Mutating a minibinder against a sugar N-acetyltransferase

The target is UDP-4-amino-4,6-dideoxy-N-acetyl-beta-L-altrosamine N-acetyltransferase from Pseudomonadota.

Target sequence: MSTPNSRFVPLSAELLEVIRVWRNSPRISDKMLSNQPISAAQQQSWFVGLEGDTERRYLVFCQEQTPVGMLYFTAITPARCSWGCYIGAEAVWPGSGLLLEVAALDYAFDRLGVDCLHAEVLDFNLPPQRMHKVFGYRLVTTQPDALQRNGQQHALLHYEYACAEWQANRDKVIASLPRQIREGIARISFTDY

Starting binder, 81 residues: MEEEEDEDQREIREALFEFLVETLRELAAELPREIRELARRLLDRFFSFLSREGGDPASEEGLDRFWEFFQLFMNRLRRRR

The predicted pose of the binder on its target:
Amino acid sequence: MSTPNSRFVPLSAELLEVIRVWRNSPRISDKMLSNQPISAAQQQSWFVGLEGDTERRYLVFCQEQTPVGMLYFTAITPARCSWGCYIGAEAVWPGSGLLLEVAALDYAFDRLGVDCLHAEVLDFNLPPQRMHKVFGYRLVTTQPDALQRNGQQHALLHYEYACAEWQANRDKVIASLPRQIREGIARISFTDY
Amino acid sequence: MEEEEDEDQREIREALFEFLVETLRELAAELPREIRELARRLLDRFFSFLSREGGDPASEEGLDRFWEFFQLFMNRLRRRR
């Protein structure tokens, strides 16, 4: 699979059912704080509520014009926002998780202009924890007993990344990644929101 | 003065290498037995190759080679579907 062109576009009504199916799949929902199934009516009501909302942005992650996942930002203020993502498609370019990490940092700091980016990860969801470490996120708080699931209590890990740190470290971080990943990062684009 | 930059870059590569190995392990655990065995044999081949060349997976070249292996393995899994 060759290095794709990756584009992040605002969520549209046409894609609501696709993202609902993705979000309701166990592979994705089991890693979220809420894993209750989302109905079509709930999804539509939620989408209508996004109009004019300056505190949330939802982007569709596309590769070669095909929707493959989501990148979203919540609790947006001038000082900070939180982000999350998921890959809905079953088969994607293997570097897509690394692309999402860079896209989140670049979008938050260049397009939203926040001072600090936050990420929250459940303690059993190890891949994002490891990926955030690769990029230099700081683990700042562990919230115990944030979720009970399958008879177990789980902690929520809070990560953050300051804009000044990304500005200082971006080139070094990207230069440390494999050559094909660097090419993929160079092919990321954002459509105006 | 570049010594500190080289150490930071090496730490990033080590973290990425560890991430990729753990990803392969986790993917293999959810696959049919014959696919898991294939993944194990391919990993054994890669580490044998790297060892014979005195390679370091945390080096720039080593990580590039491991990424190419990882990509081929992921494409093969997709192919079998």

All structures and binding outcomes here are computed predictions, not measurements.

Step 1. What does F19L/W67Y do to the starting binder, whose Phe19 touches target Pro127, Arg130 and Met131, and whose Trp67 lies against target Pro94, Gly95, Leu98, Pro178, Gln180 and Ile181, hydrogen-bonding to Gln180?

Prediction: The variant comes out behind, so the starting design remains the current lead. Leu19 loses target Pro127. Tyr67 bonds to the backbone of target Gly95 but gives up Pro94, Leu98 and the Gln180 hydrogen bond. The smaller side chains probably cover less nonpolar surface.

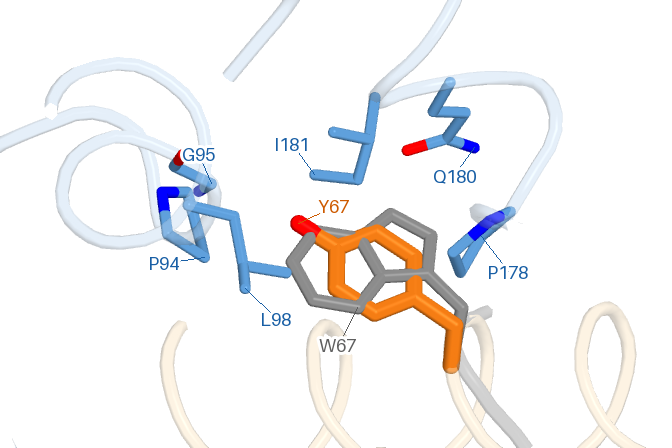
W67Y beside target Pro94, Gly95 and Gln180, with the old side chain gray, the new one orange and target residues blue. Only one of the repeated predictions is pictured each time, with dashes for its possible hydrogen bonds; some don't hold up in repeat predictions, and the text doesn't count them.

Step 2. How does R13E/E26S/D64I fare, given that binder Arg13 touches target Ser176, Glu26 pairs with target Arg130, and Asp64 holds target Arg179 by a salt bridge and a backbone hydrogen bond?

Prediction: It scores far below the current lead and cannot be placed reliably on the target. Removing the acidic partners of both target arginines is a plausible cause.

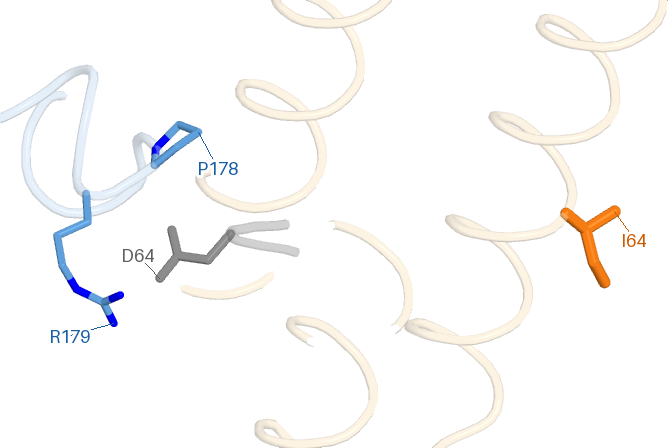
D64I near target Pro178 and Arg179, with the variant laid onto the earlier pose.

Step 3. What follows from A15N, in the binder's first helix, where alanine touches target Val134?

Prediction: This is a better predicted binder and becomes the current lead. Asn15 reaches target Lys133 as well as Val134, and binder Arg13 gains a hydrogen bond to the backbone of target Ser176. A longer, polar side chain seems to suit this partly charged spot.

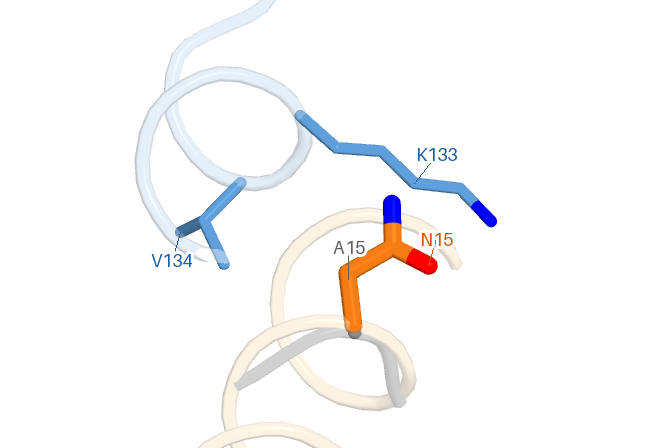
A15N beside target Lys133 and Val134.

Step 4. What about W67L, in the third helix, where tryptophan spans target Pro94, Gly95, Pro178, Gln180 and Ile181?

Prediction: The mutation is predicted to be harmful and is dropped. Leu67 keeps only target Pro178 and Ile181, and the binder shifts. Leucine appears too small to bridge the two target loops, and its side chain cannot hydrogen-bond.

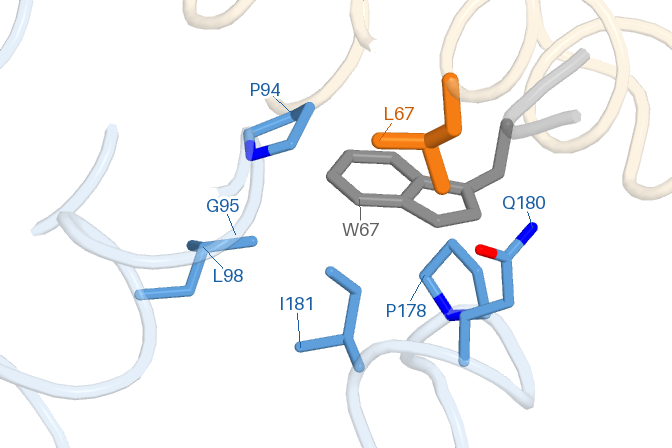
W67L among target Pro94, Pro178, Gln180 and Ile181.

Step 5. How does R80S compare, at a binder arginine with no lasting target contact?

Prediction: It comes out about level and is not kept. Ser80 also stays clear of the target, which probably explains the indifference.

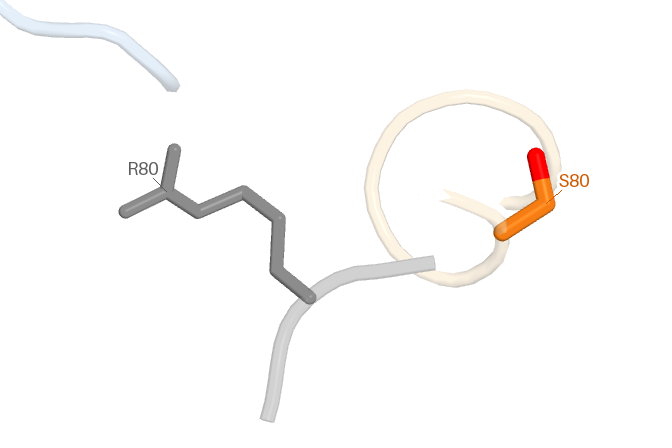
R80S, with the old binder laid onto the new pose and no target residue near enough to draw.

Step 6. What comes of D8Y/F19L/N75V, where binder Asp8 pairs with target Lys172, Phe19 meets target Pro127, Arg130 and Met131, and Asn75 grazes target Met1?

Prediction: The variant comes out ahead, and all three mutations are carried forward. Tyr8 trades the salt bridge for contact with target Asn169, Lys172 and Val173, while binder Gln9 bonds to the backbone of that lysine. Leu19 loses target Pro127, Val75 has no regular partner, and binder Glu22 loses its salt bridge to target Arg130. The broad tyrosine ring may supply the gain, but it is not tested alone.

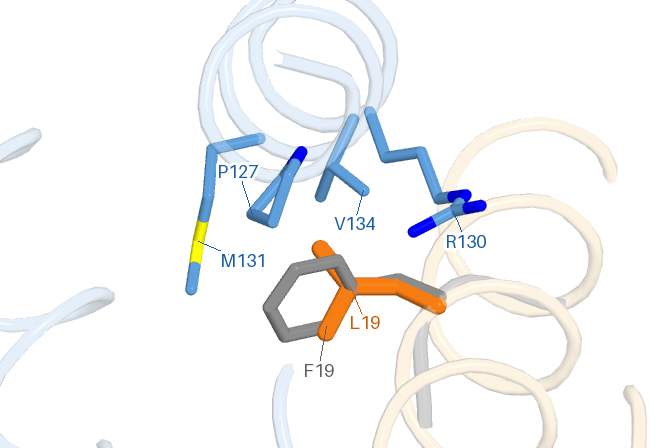
F19L beside target Pro127, Arg130, Met131 and Val134.

Step 7. What is the effect of Q71F/R78E, when binder Gln71 hydrogen-bonds to target Gln180 and Arg78 touches target Ala91?

Prediction: The pair scores above the current lead and is adopted. Phe71 nestles against target Met1, Trp93, Pro94 and Gln180, while Glu78 still meets target Ala91. Binder Trp67 no longer rests against target Gln180 but keeps its hydrogen bond. An aromatic ring plausibly suits this largely nonpolar patch, though the charge reversal may contribute.

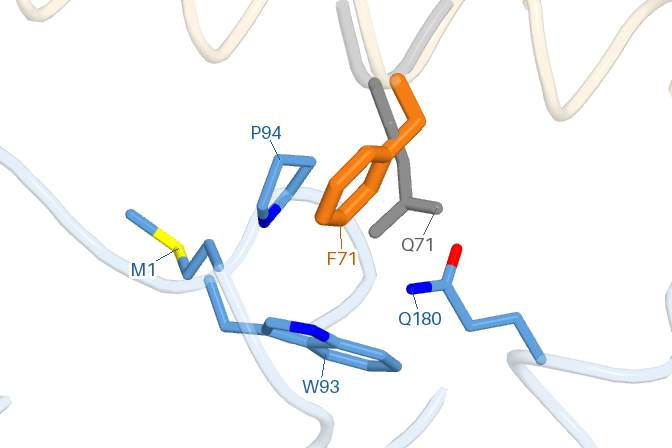
Q71F among target Met1, Trp93, Pro94 and Gln180.

Step 8. Where does D64S/M74Q/L77V land, with binder Asp64 holding target Arg179, Met74 touching target Pro94, and Leu77 lacking a regular partner?

Prediction: It falls far behind. Ser64 loses every link to target Arg179, and binder Phe71 leaves target Gln180. Gln74 still meets target Pro94, and Val77 stays unengaged. Both the lost salt bridge and a polar amide against proline could be costly.

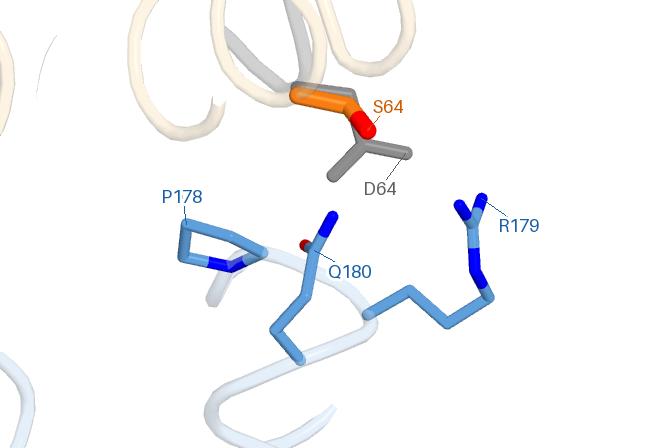
D64S near target Pro178, Arg179 and Gln180.

Step 9. What does Q9M/F70M/M74Q do, where binder Gln9 hydrogen-bonds to target Lys172 and Ser176, Phe70 has no lasting target contact, and Met74 touches target Pro94?

Prediction: This is a much poorer predicted binder. Met9 lies against target Ala175 and Ser176 without those bonds, Met70 stays off the target, and Gln74 only brushes target Val92 and Pro94. Binder Leu63, Trp67 and Phe71 each lose an interaction, suggesting that the third helix sits less well.

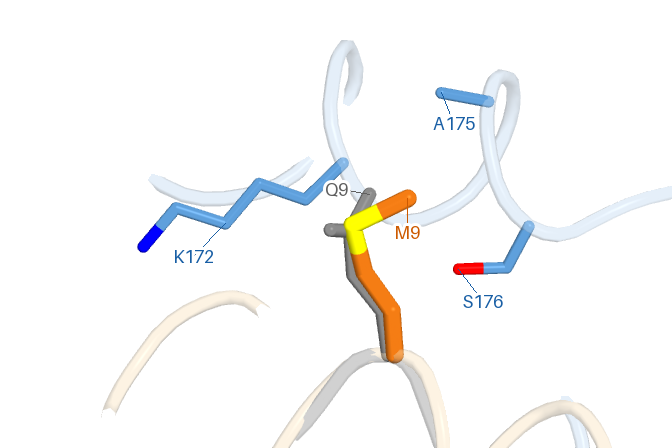
Q9M beside target Lys172, Ala175 and Ser176.

Step 10. How does E5R/I12V fare, when binder Glu5 forms a salt bridge with target Lys172 and Ile12 touches target Val173 and Ser176?

Prediction: The pair is predicted to be harmless, and the current lead stays. Arg5 touches target Lys172 without the charge pairing, Val12 keeps only target Ser176, and binder Gln9 loses its bond to that serine. The lost interactions seem dispensable here.

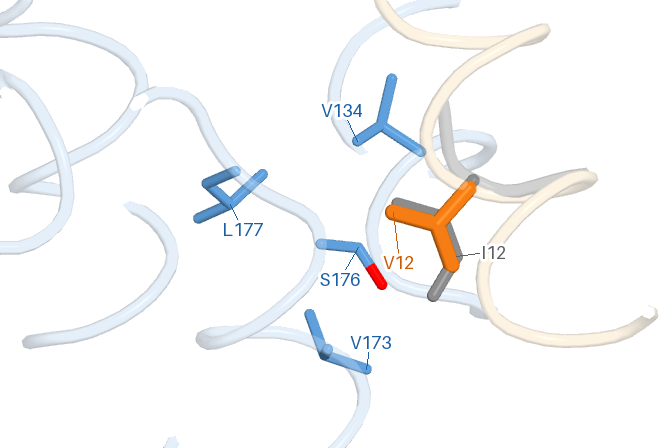
I12V near target Val173 and Ser176.

Step 11. What about R10G/W67L, where binder Arg10 has no regular target partner and Trp67 covers target Pro94, Gly95, Pro178 and Ile181 while bonding to Gln180?

Prediction: It scores far below the current lead. Leu67 again holds only target Pro178 and Ile181, and binder Leu63 and Phe71 lose contacts. This fits a need for tryptophan, although Gly10, itself off the target, may also weaken the first helix.

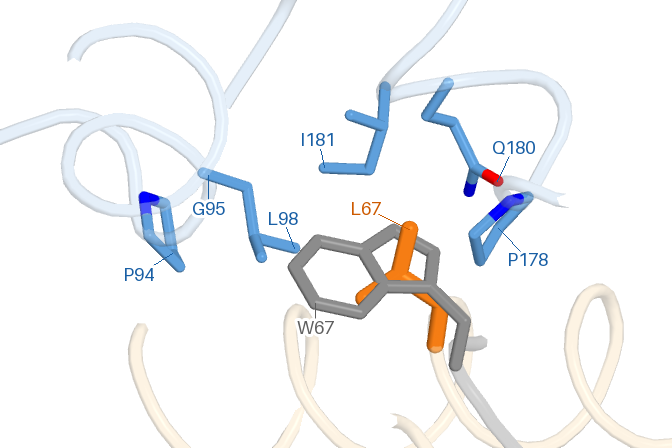
W67L among target Pro94, Gly95, Pro178 and Ile181.

Step 12. What follows from N15Y/F71R, with binder Asn15 against target Lys133 and Val134, and Phe71 against target Met1, Trp93, Pro94 and Gln180?

Prediction: The variant comes out far behind. Its placement is too uncertain for contacts to explain why. Tyrosine might crowd its site, or arginine might bring charge to a patch better suited to a ring.

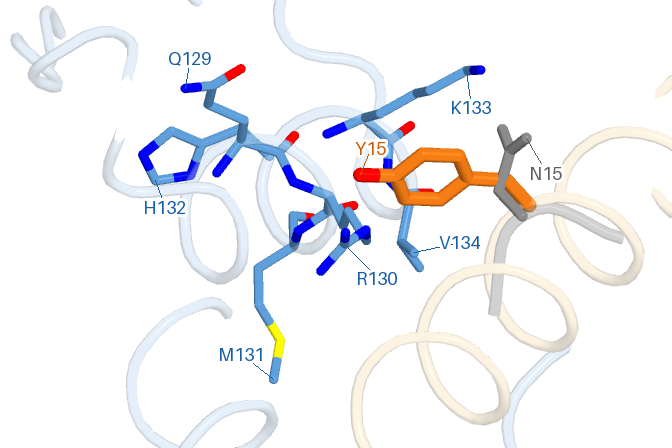
N15Y near target Arg130, Lys133 and Val134, with the variant laid onto the earlier pose.

Step 13. How does I12V/E18W/E78D compare, where binder Ile12 meets target Val173 and Ser176, Glu18 grazes target Lys133, and Glu78 touches target Ala91?

Prediction: The combination is predicted to be very harmful. Val12 keeps only target Ser176, Trp18 leans on target Arg130, and Asp78 just skims target Met1 and Ala91. Binder residues 15, 16 and 19 gain contacts while Tyr8 and Gln9 lose some. Since I12V is tolerated in step 10, suspicion falls on the bulky tryptophan or the shortened acid.

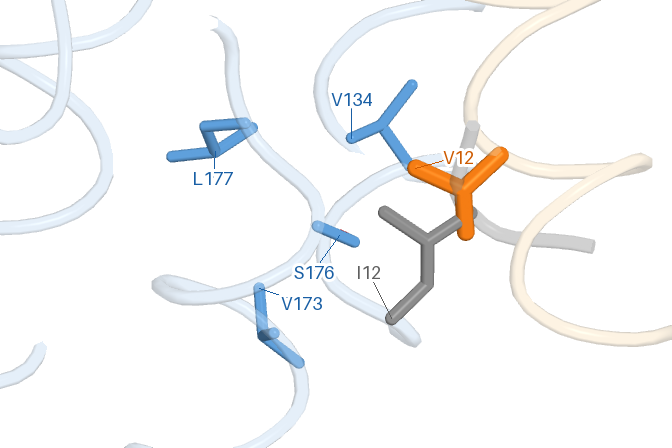
I12V near target Val134, Val173, Ser176 and Leu177.

Step 14. What comes of R13S/L16I/E22S, when binder Arg13 touches target Ser176, Leu16 sits among target Leu98, Val134 and Pro178, and Glu22 meets target Arg130?

Prediction: A far poorer predicted binder results, with no dependable position on the target. Isoleucine branches close to the backbone and may fit the leucine's site badly, while the serines may cost both contact and helix stability.

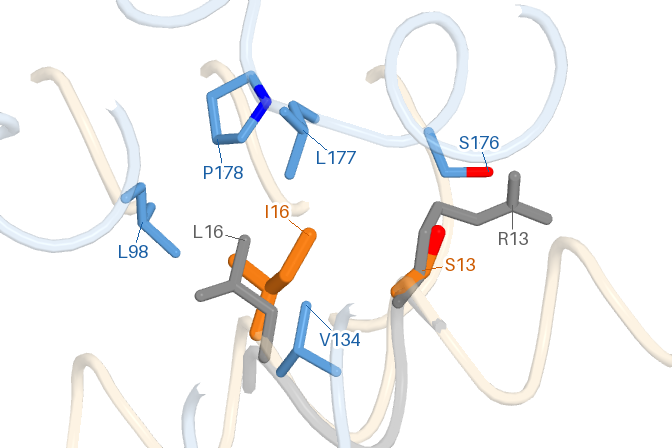
L16I and R13S near target Leu98, Val134, Ser176 and Pro178.

Step 15. What does I12Y/L16R/L19F do, where binder Ile12 meets target Val173 and Ser176, Leu16 meets target Leu98, Val134 and Pro178, and Leu19 meets target Arg130, Met131 and Val134?

Prediction: It scores far below the current lead, and the modelled complex is unreliable. Earlier designs accommodate Phe19, so a charge in the nonpolar site at 16 or crowding at 12 is the likelier cause.

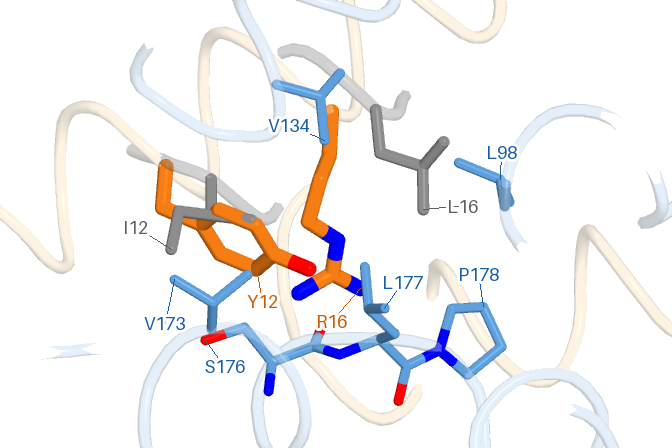
I12Y and L16R near target Leu98, Val134, Val173 and Pro178, with the variant laid onto the earlier pose.

Step 16. How does Q9M fare alone, replacing the glutamine that bonds to target Ser176 and the backbone of target Lys172?

Prediction: It scores about the same and is not adopted. Met9 rests against target Lys172, Ala175 and Ser176, perhaps making up for the hydrogen bonds. This points to F70M, M74Q or their combination with Q9M as the trouble in step 9.

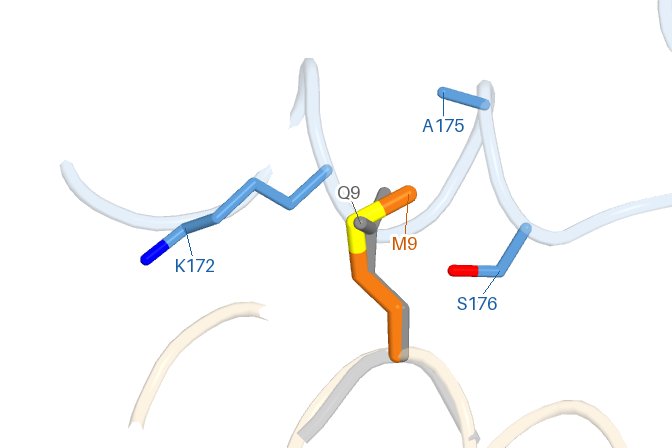
Q9M beside target Lys172, Ala175 and Ser176.

Step 17. What about E5R/G55R, where binder Glu5 pairs with target Lys172 and Gly55 lies in a loop without lasting target contact?

Prediction: The variant comes out roughly even, leaving the current lead in place. Arg5 still touches target Lys172, and Arg55 finds no partner. Again the salt bridge at position 5 appears optional.

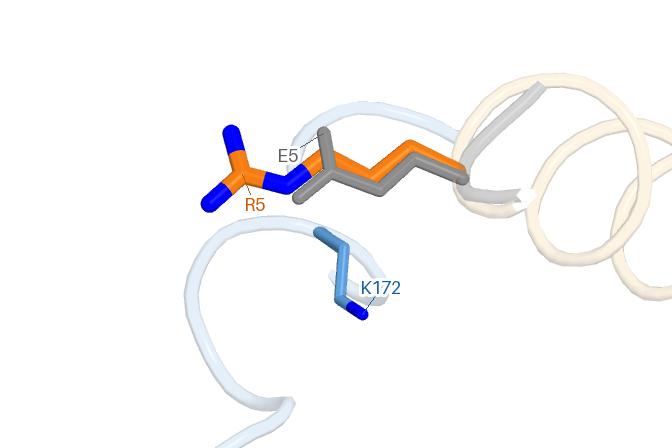
E5R beside target Lys172.

The best design overall comes from step 7 and carries D8Y/A15N/F19L/Q71F/N75V/R78E. It is a far better predicted binder than the start, with a confidently modelled interface.

Final sequence: MEEEEDEYQREIRENLFELLVETLRELAAELPREIRELARRLLDRFFSFLSREGGDPASEEGLDRFWEFFFLFMVRLERRR

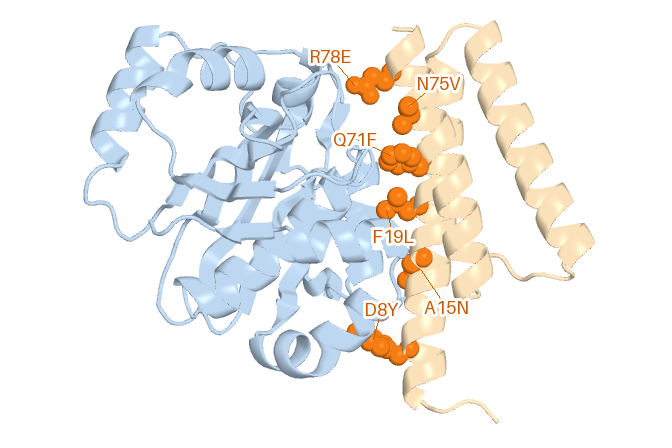
The whole final complex, with the target pale blue, the binder pale orange and side chains that differ from the start as orange spheres.

The predictions favor a binder that lays two helices over the target's nonpolar surface. On the third helix, Trp67 has the clearest support, bridging target Pro94 and Pro178 and bonding to Gln180. Grouped mutations also point to an aromatic Phe71 by target Trp93, a nonpolar Met74 by target Pro94, and an acidic Asp64 for target Arg179. On the first helix, Asn15 helps by itself, while the case for Tyr8 by target Val173, Leu16 among target Leu98, Val134 and Pro178, and Glu26 facing target Arg130 rests on combinations.

Binder positions 5, 9, 12, 55 and 80 each tolerate a substitution. The predictions argue against shrinking Trp67 and, less directly, against arginine at 16 or 71, glutamine at 74, and removing the acids that face the target's arginines.